# Side-chain swaps in a minibinder against a DUF1574 protein

The target, from a DUF1574 family protein of Parabacteroides goldsteinii: LETCHRNMIRRWVLSLHKIIQFCEDKQIQLILVTTPTWHSYYEHLDKHQLDQLLSTAKELDNNHENVFYFNFLKDDRFNDNDFKDGDHLSEDGAEKFTKILKDSIKHKLDIEL

The starting 63-residue minibinder: NSEVFNESDLEGDTLIILLPQKVERIEVDGEPKYRVTGTAINENGKEFTIIYIDDVDEEDLDQ

The binder's second strand pairs with the target strand running from Gln29 to Val33. Its sheet rests against a target helix bearing Trp12, Ser15 and Phe22, while its acidic tail meets target Arg10 and Arg11.

Every structure and outcome here is computed, not measured. Each mutant is built from, and compared with, the best design so far, called the template.

## Leu43 and Asp59

Problem: Binder Glu43 grazes target Leu113, and binder Glu59 forms a salt bridge with target Arg10. What happens with leucine in place of Glu43 and aspartate in place of Glu59?

Solution: Predicted affinity is lower. The leucine settles against Leu113, but the shorter aspartate hardly reaches Arg10. The lost bridge may outweigh the added packing.

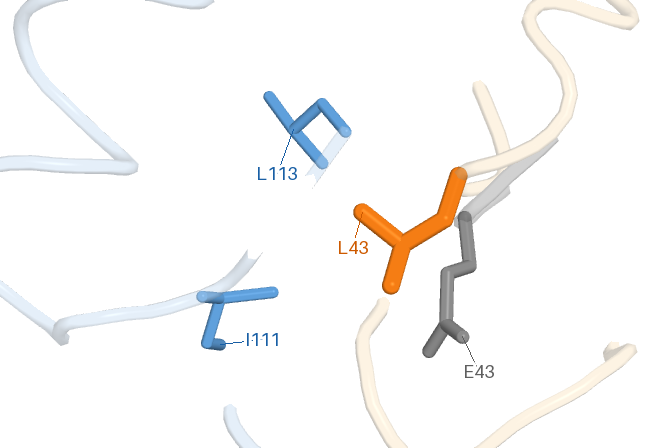
Leucine (orange) in place of Glu43 (gray), with target Ile111 and Leu113 (blue). These views use one predicted model apiece and draw its polar contacts as dashes; the text goes by what most predictions agree on, which may be fewer bonds.

## Ile3 and Glu60

Problem: Binder Glu3, on the first strand, brushes target Lys18; tail residue Asp60 engages target Asn7, Arg10 and Arg11. How about isoleucine in place of Glu3 and glutamate in place of Asp60?

Solution: The pair is predicted to improve binding and joins the template. Glutamate keeps the same partners, while isoleucine covers target Lys18, Ile19 and Phe22. That hydrophobic burial is a plausible cause, though neither swap is tested alone.

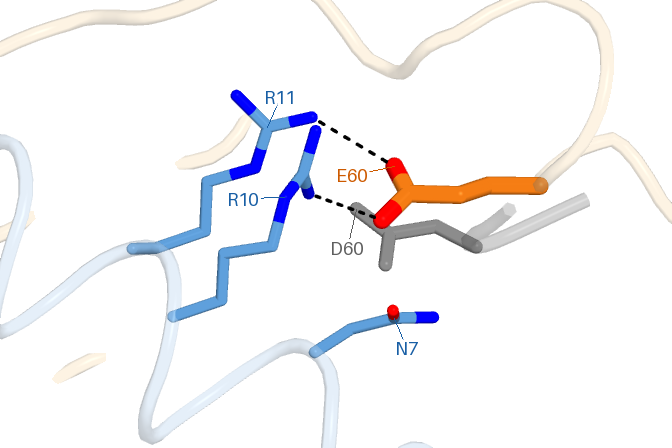
Glutamate in place of Asp60, with target Asn7, Arg10 and Arg11.

## Asp10, His34 and Ala56

Problem: Binder Leu10 touches target Phe22 and Ile28; binder Tyr34 and, faintly, Val56 meet target Arg11. What follows from aspartate in place of Leu10, histidine in place of Tyr34 and alanine in place of Val56?

Solution: Predicted affinity is far lower. No reliable complex emerges, so a charge beside hydrophobic Phe22 is only one suspect.

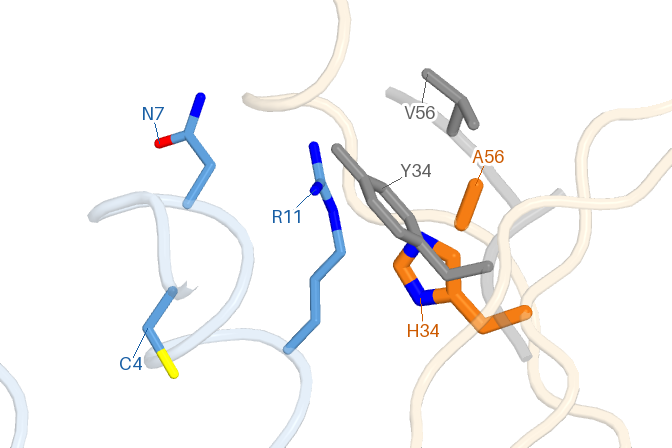
Histidine and alanine in place of Tyr34 and Val56, with target Asn7 and Arg11.

## Tyr19 and Ile20

Problem: Binder Leu19 touches target Trp12 and shares a backbone hydrogen bond with target Val33; neighboring Pro20 meets target Trp38. What about tyrosine in place of Leu19 and isoleucine in place of Pro20?

Solution: This is a much poorer predicted binder. It shifts on the target, with tyrosine reaching target Thr35 and Phe97 and isoleucine meeting Trp12. The Val33 bond disappears, suggesting the original strand pairing cannot accommodate these bulkier residues.

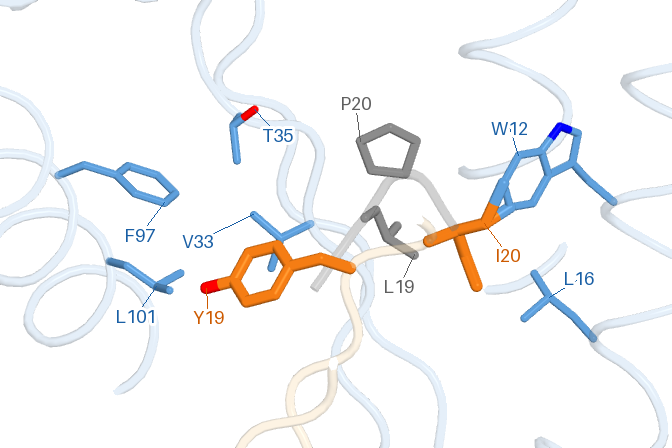
Tyrosine and isoleucine overlaid on binder Leu19 and Pro20, with target Trp12, Val33 and Phe97.

## Phe15, Phe19 and Lys60

Problem: Binder Leu15 and Leu19 pair with the target strand, and binder Glu60 bridges target Arg10 and Arg11. How does phenylalanine in place of both leucines fare, with lysine in place of Glu60?

Solution: The swaps are predicted to impair binding. The strand pairing slips, Phe15 reaches target Ile111 and Leu113, and Phe19 meets target Phe97. Lysine finds no lasting partner, probably repelled by the arginines.

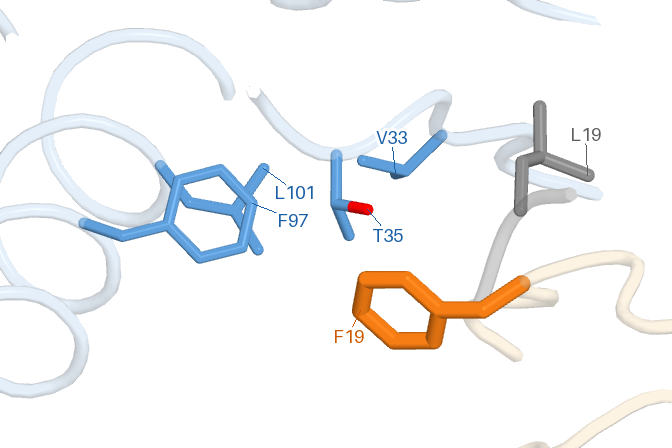
Phenylalanine overlaid on binder Leu19, with target Val33, Thr35 and Phe97.

## Tyr10, Arg19 and Asn54

Problem: Binder Leu10, Leu19 and Asp54 contact target Phe22, Trp12 and Arg11, respectively. What comes of tyrosine in place of Leu10, arginine in place of Leu19 and asparagine in place of Asp54?

Solution: The combination is predicted to be deleterious. Arginine bridges to target Asp87 and asparagine bonds to target Ser15, but these apparently cannot repay the Arg11 salt bridge and the packing lost at positions 10 and 19.

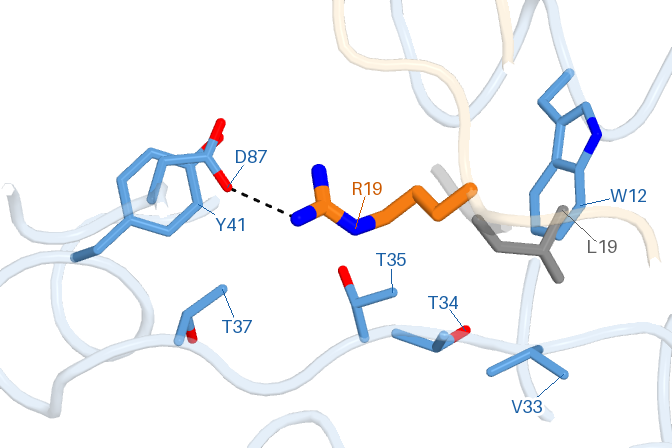
Arginine in place of Leu19, with target Trp12, Val33 and Asp87.

## Ser14, Val16 and Ala19

Problem: Binder Thr14, Ile16 and Leu19 lie along target Ile31 and Val33. What happens with serine in place of Thr14, valine in place of Ile16 and alanine in place of Leu19?

Solution: Predicted affinity is much lower, and the binder cannot be placed with confidence. Every swap removes carbon, so the paired strands probably need side-chain packing as well as backbone bonds.

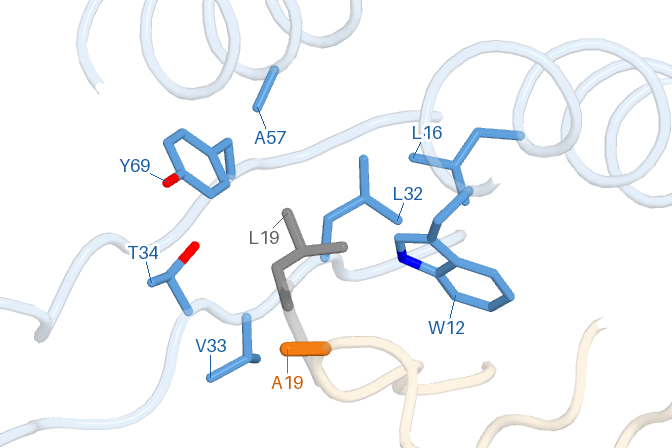
Alanine in place of Leu19, with target Trp12, Leu16 and Val33.

## Tyr5, Ile28 and His38

Problem: Binder Phe5 leans on target Phe22, while binder Val28 and Gly38 lack stable target contacts. How about tyrosine in place of Phe5, isoleucine in place of Val28 and histidine in place of Gly38?

Solution: This better predicted binder becomes the template. Tyrosine keeps Phe22 and isoleucine stays off the interface. Histidine, on the fourth strand, bonds to target Ser15 and touches target Ile19, perhaps filling a gap, although its contribution is not isolated.

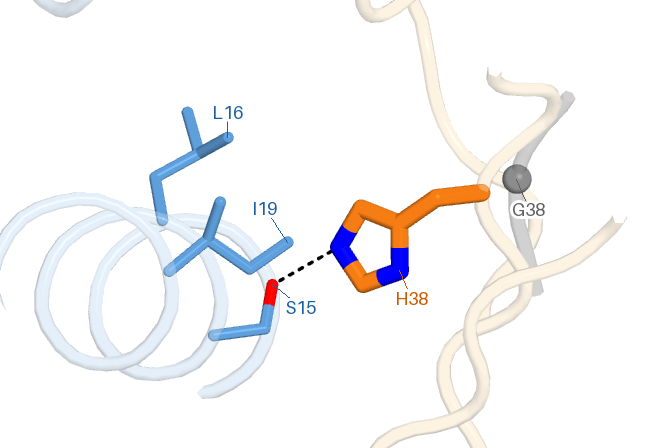
Histidine in place of Gly38, with target Ser15, Leu16 and Ile19.

## Asn16, Phe19 and Tyr20

Problem: Binder Ile16 touches target Ile31, binder Leu19 meets target Leu16 and Val33, and binder Pro20 skims target Leu53. What about asparagine in place of Ile16, phenylalanine in place of Leu19 and tyrosine in place of Pro20?

Solution: The trio is predicted to impair binding severely. Without a trustworthy structure, lost hydrophobic packing and crowding by the rings remain guesses.

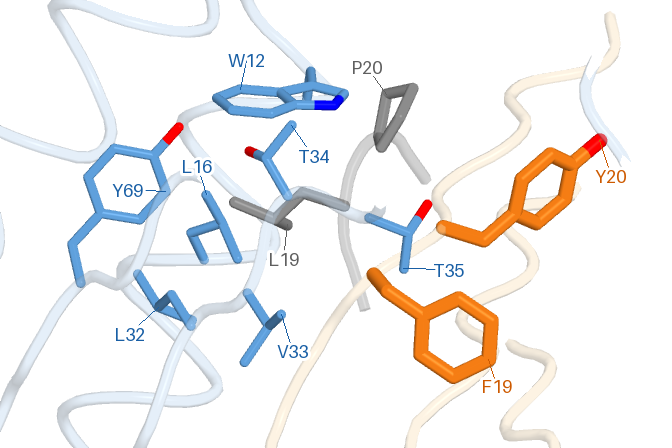
Phenylalanine and tyrosine overlaid on binder Leu19 and Pro20, with target Trp12, Leu16 and Val33.

## Tyr15

Problem: Binder Leu15 rests on target Leu30, its backbone bonded to target Gln29 and Ile31. What does tyrosine in place of Leu15 do?

Solution: It is predicted to be deleterious. The backbone bonds survive, but the ring lies on target Ile28 instead of Leu30, suggesting that a compact aliphatic side chain fits better.

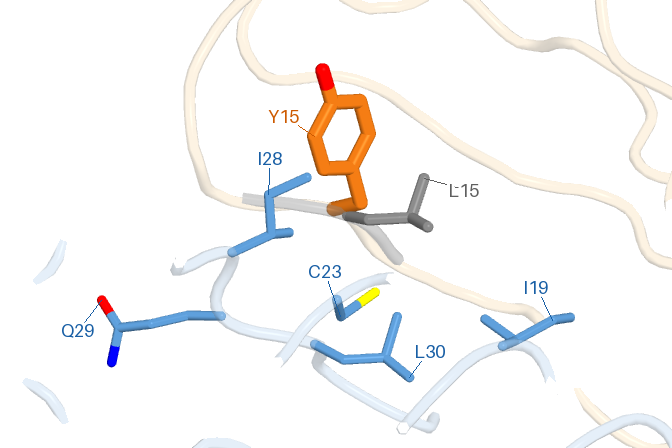
Tyrosine in place of Leu15, with target Ile28, Gln29 and Leu30.

## Leu17, Val21 and Trp60

Problem: Binder Ile17 touches target Leu32, binder Gln21 bonds to target Trp12 and Ser15, and binder Glu60 bridges target Arg11. What follows from leucine in place of Ile17, valine in place of Gln21 and tryptophan in place of Glu60?

Solution: Predicted affinity is lower. Leucine adds contacts with target Ile19 and Leu30, but valine cannot make glutamine's hydrogen bonds and tryptophan finds no steady hold. Losing the tail's salt bridge may contribute.

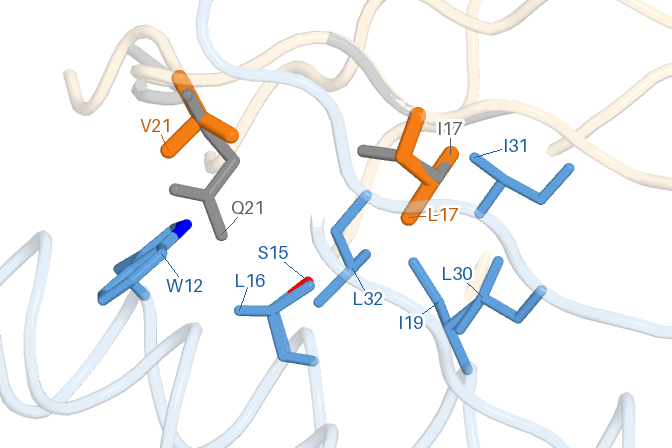
Leucine and valine in place of Ile17 and Gln21, with target Trp12, Ile19 and Leu32.

## His5

Problem: Binder Tyr5 sits in a loop against target Phe22. How does histidine in place of Tyr5 fare?

Solution: The swap is predicted to be neutral, and tyrosine stays. The smaller ring only grazes Phe22, so close packing from this position seems dispensable.

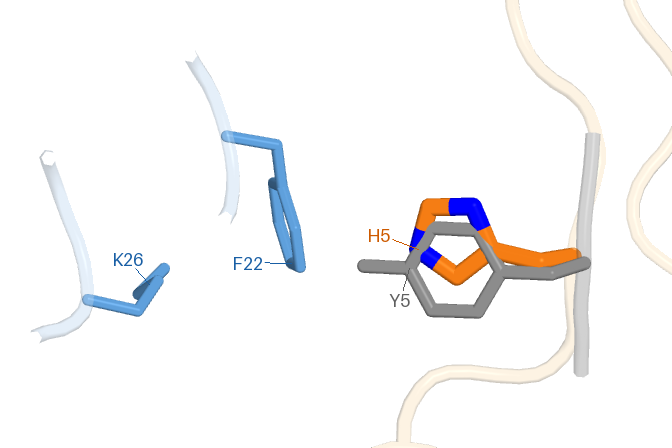
Histidine in place of Tyr5, with target Phe22 and Lys26.

## Phe52

Problem: Binder Tyr52, on the fifth strand, lies against target Leu14, Ser15 and Lys18. What about phenylalanine in place of Tyr52?

Solution: Predicted affinity is higher, and the swap enters the template. The ring keeps Ser15 and Lys18 and trades Leu14 for target Ile19. Shedding the hydroxyl probably helps it settle onto this nonpolar patch.

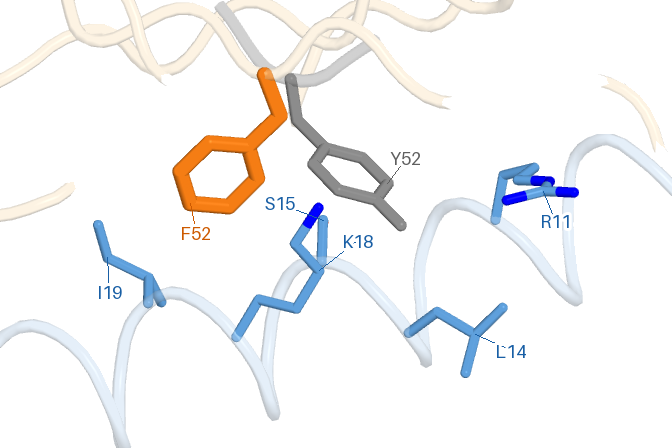
Phenylalanine in place of Tyr52, with target Ser15, Lys18 and Ile19.

## Gly21 and Lys31

Problem: Binder Gln21 hydrogen-bonds to target Trp12 and Ser15, whereas binder Glu31 has no regular target partner. What happens with glycine in place of Gln21 and lysine in place of Glu31?

Solution: Predicted affinity is about the same, so the template stands. Neither new residue holds the target, but the backbone of binder Pro20 now bonds to Trp12, possibly compensating.

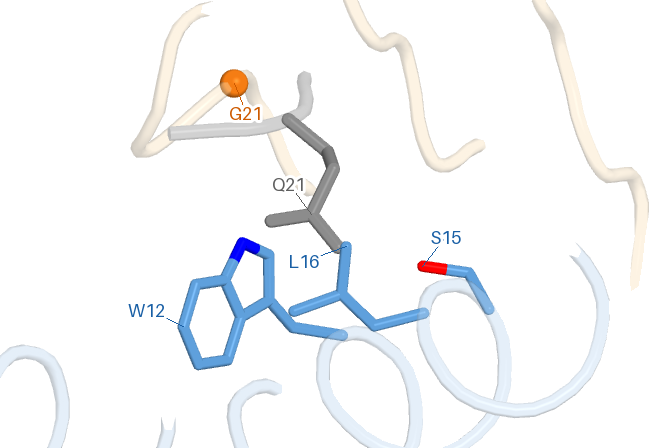
Glycine in place of Gln21, with target Trp12, Ser15 and Leu16.

## Asn7, Phe13 and Tyr38

Problem: Binder Glu7 is off the interface, binder Asp13 pairs through its backbone with target Gln29, and binder His38 now just brushes target Ser15. How about asparagine in place of Glu7, phenylalanine in place of Asp13 and tyrosine in place of His38?

Solution: The mutant is a far poorer predicted binder. Tyrosine touches target Trp12 and Ile19 and bonds to target Ser15 and Leu16, while binder Gln21 loses its Ser15 bond. These contacts do not explain so large a drop.

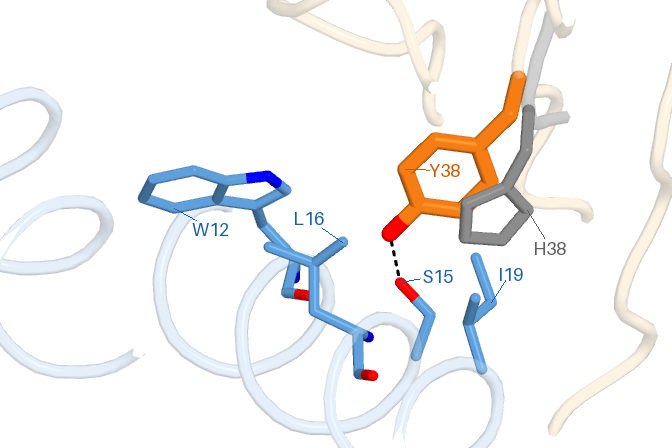
Tyrosine in place of His38, with target Trp12, Ser15, Leu16 and Ile19.

## Gly21

Problem: Binder Gln21 reaches from its loop to target Trp12, Ser15 and Leu16. What does glycine in place of Gln21 do alone?

Solution: It is predicted to be neutral and is not kept. Binder Pro20 again bonds to Trp12. Glutamine's hydrogen bonds apparently bring little net benefit, perhaps because they replace bonds to water.

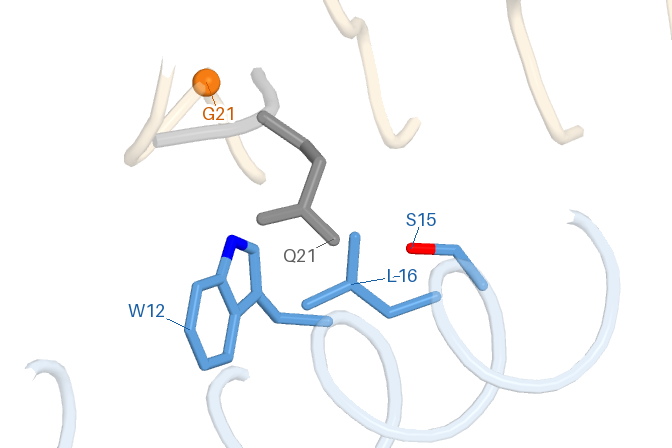
Glycine in place of Gln21, beside target Trp12, Ser15 and Leu16.

## Val21, Leu38 and Gln60

Problem: Binder Gln21 and, marginally, His38 meet target Ser15, while binder Glu60 bridges target Arg10 and Arg11. What comes of valine in place of Gln21, leucine in place of His38 and glutamine in place of Glu60?

Solution: Together they are predicted to impair binding. Valine touches target Trp12 and leucine target Ile19, but neutral glutamine forms no salt bridges, and binder Asp57 also releases Arg11. Weaker charge pairing is a plausible cause.

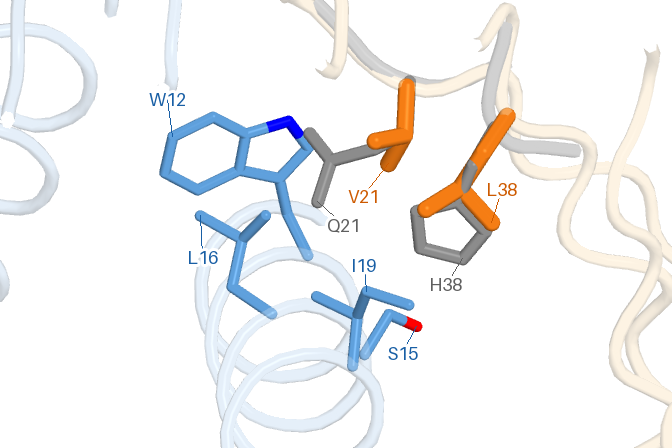
Valine and leucine in place of Gln21 and His38, with target Trp12, Ser15 and Ile19.

## What this target wants

The best design carries Ile3, Tyr5, Ile28, His38, Phe52 and Glu60. Its interface is confidently modelled, and its predicted affinity is far higher than the starting design's.

Its sequence: NSIVYNESDLEGDTLIILLPQKVERIEIDGEPKYRVTHTAINENGKEFTIIFIDDVDEEELDQ

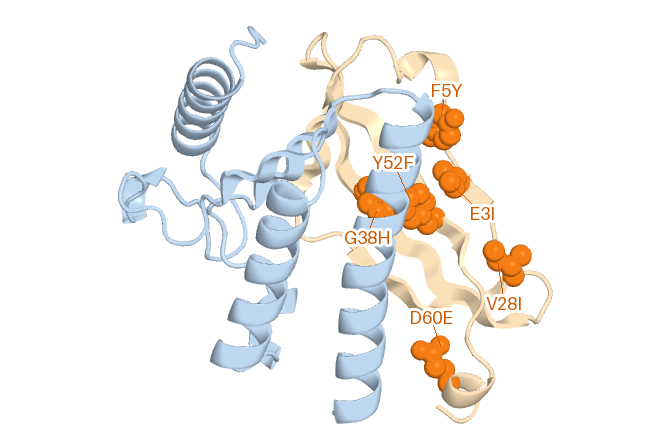
The final complex, with the target pale blue, the binder pale orange and changed side chains as orange spheres.

The predictions favor an aliphatic binder strand, Leu15 through Leu19, paired with target Gln29 to Val33. They disfavor rings at position 15, and every mutant that replaces Leu19 fares worse, though always alongside other swaps.

Around target Ile19 and Phe22, they favor hydrophobic side chains: most clearly binder Phe52, and probably Ile3 and Leu10. Opposite target Arg10 and Arg11, they favor an acidic tail, with aspartate at 57 and glutamate at 60; no mutant lacking an acid at 60 keeps up with its template.

Binder positions 5 and 21 tolerate histidine and glycine, respectively. Overall, the predictions argue against trading strand pairing or the tail's charge for extra contacts elsewhere.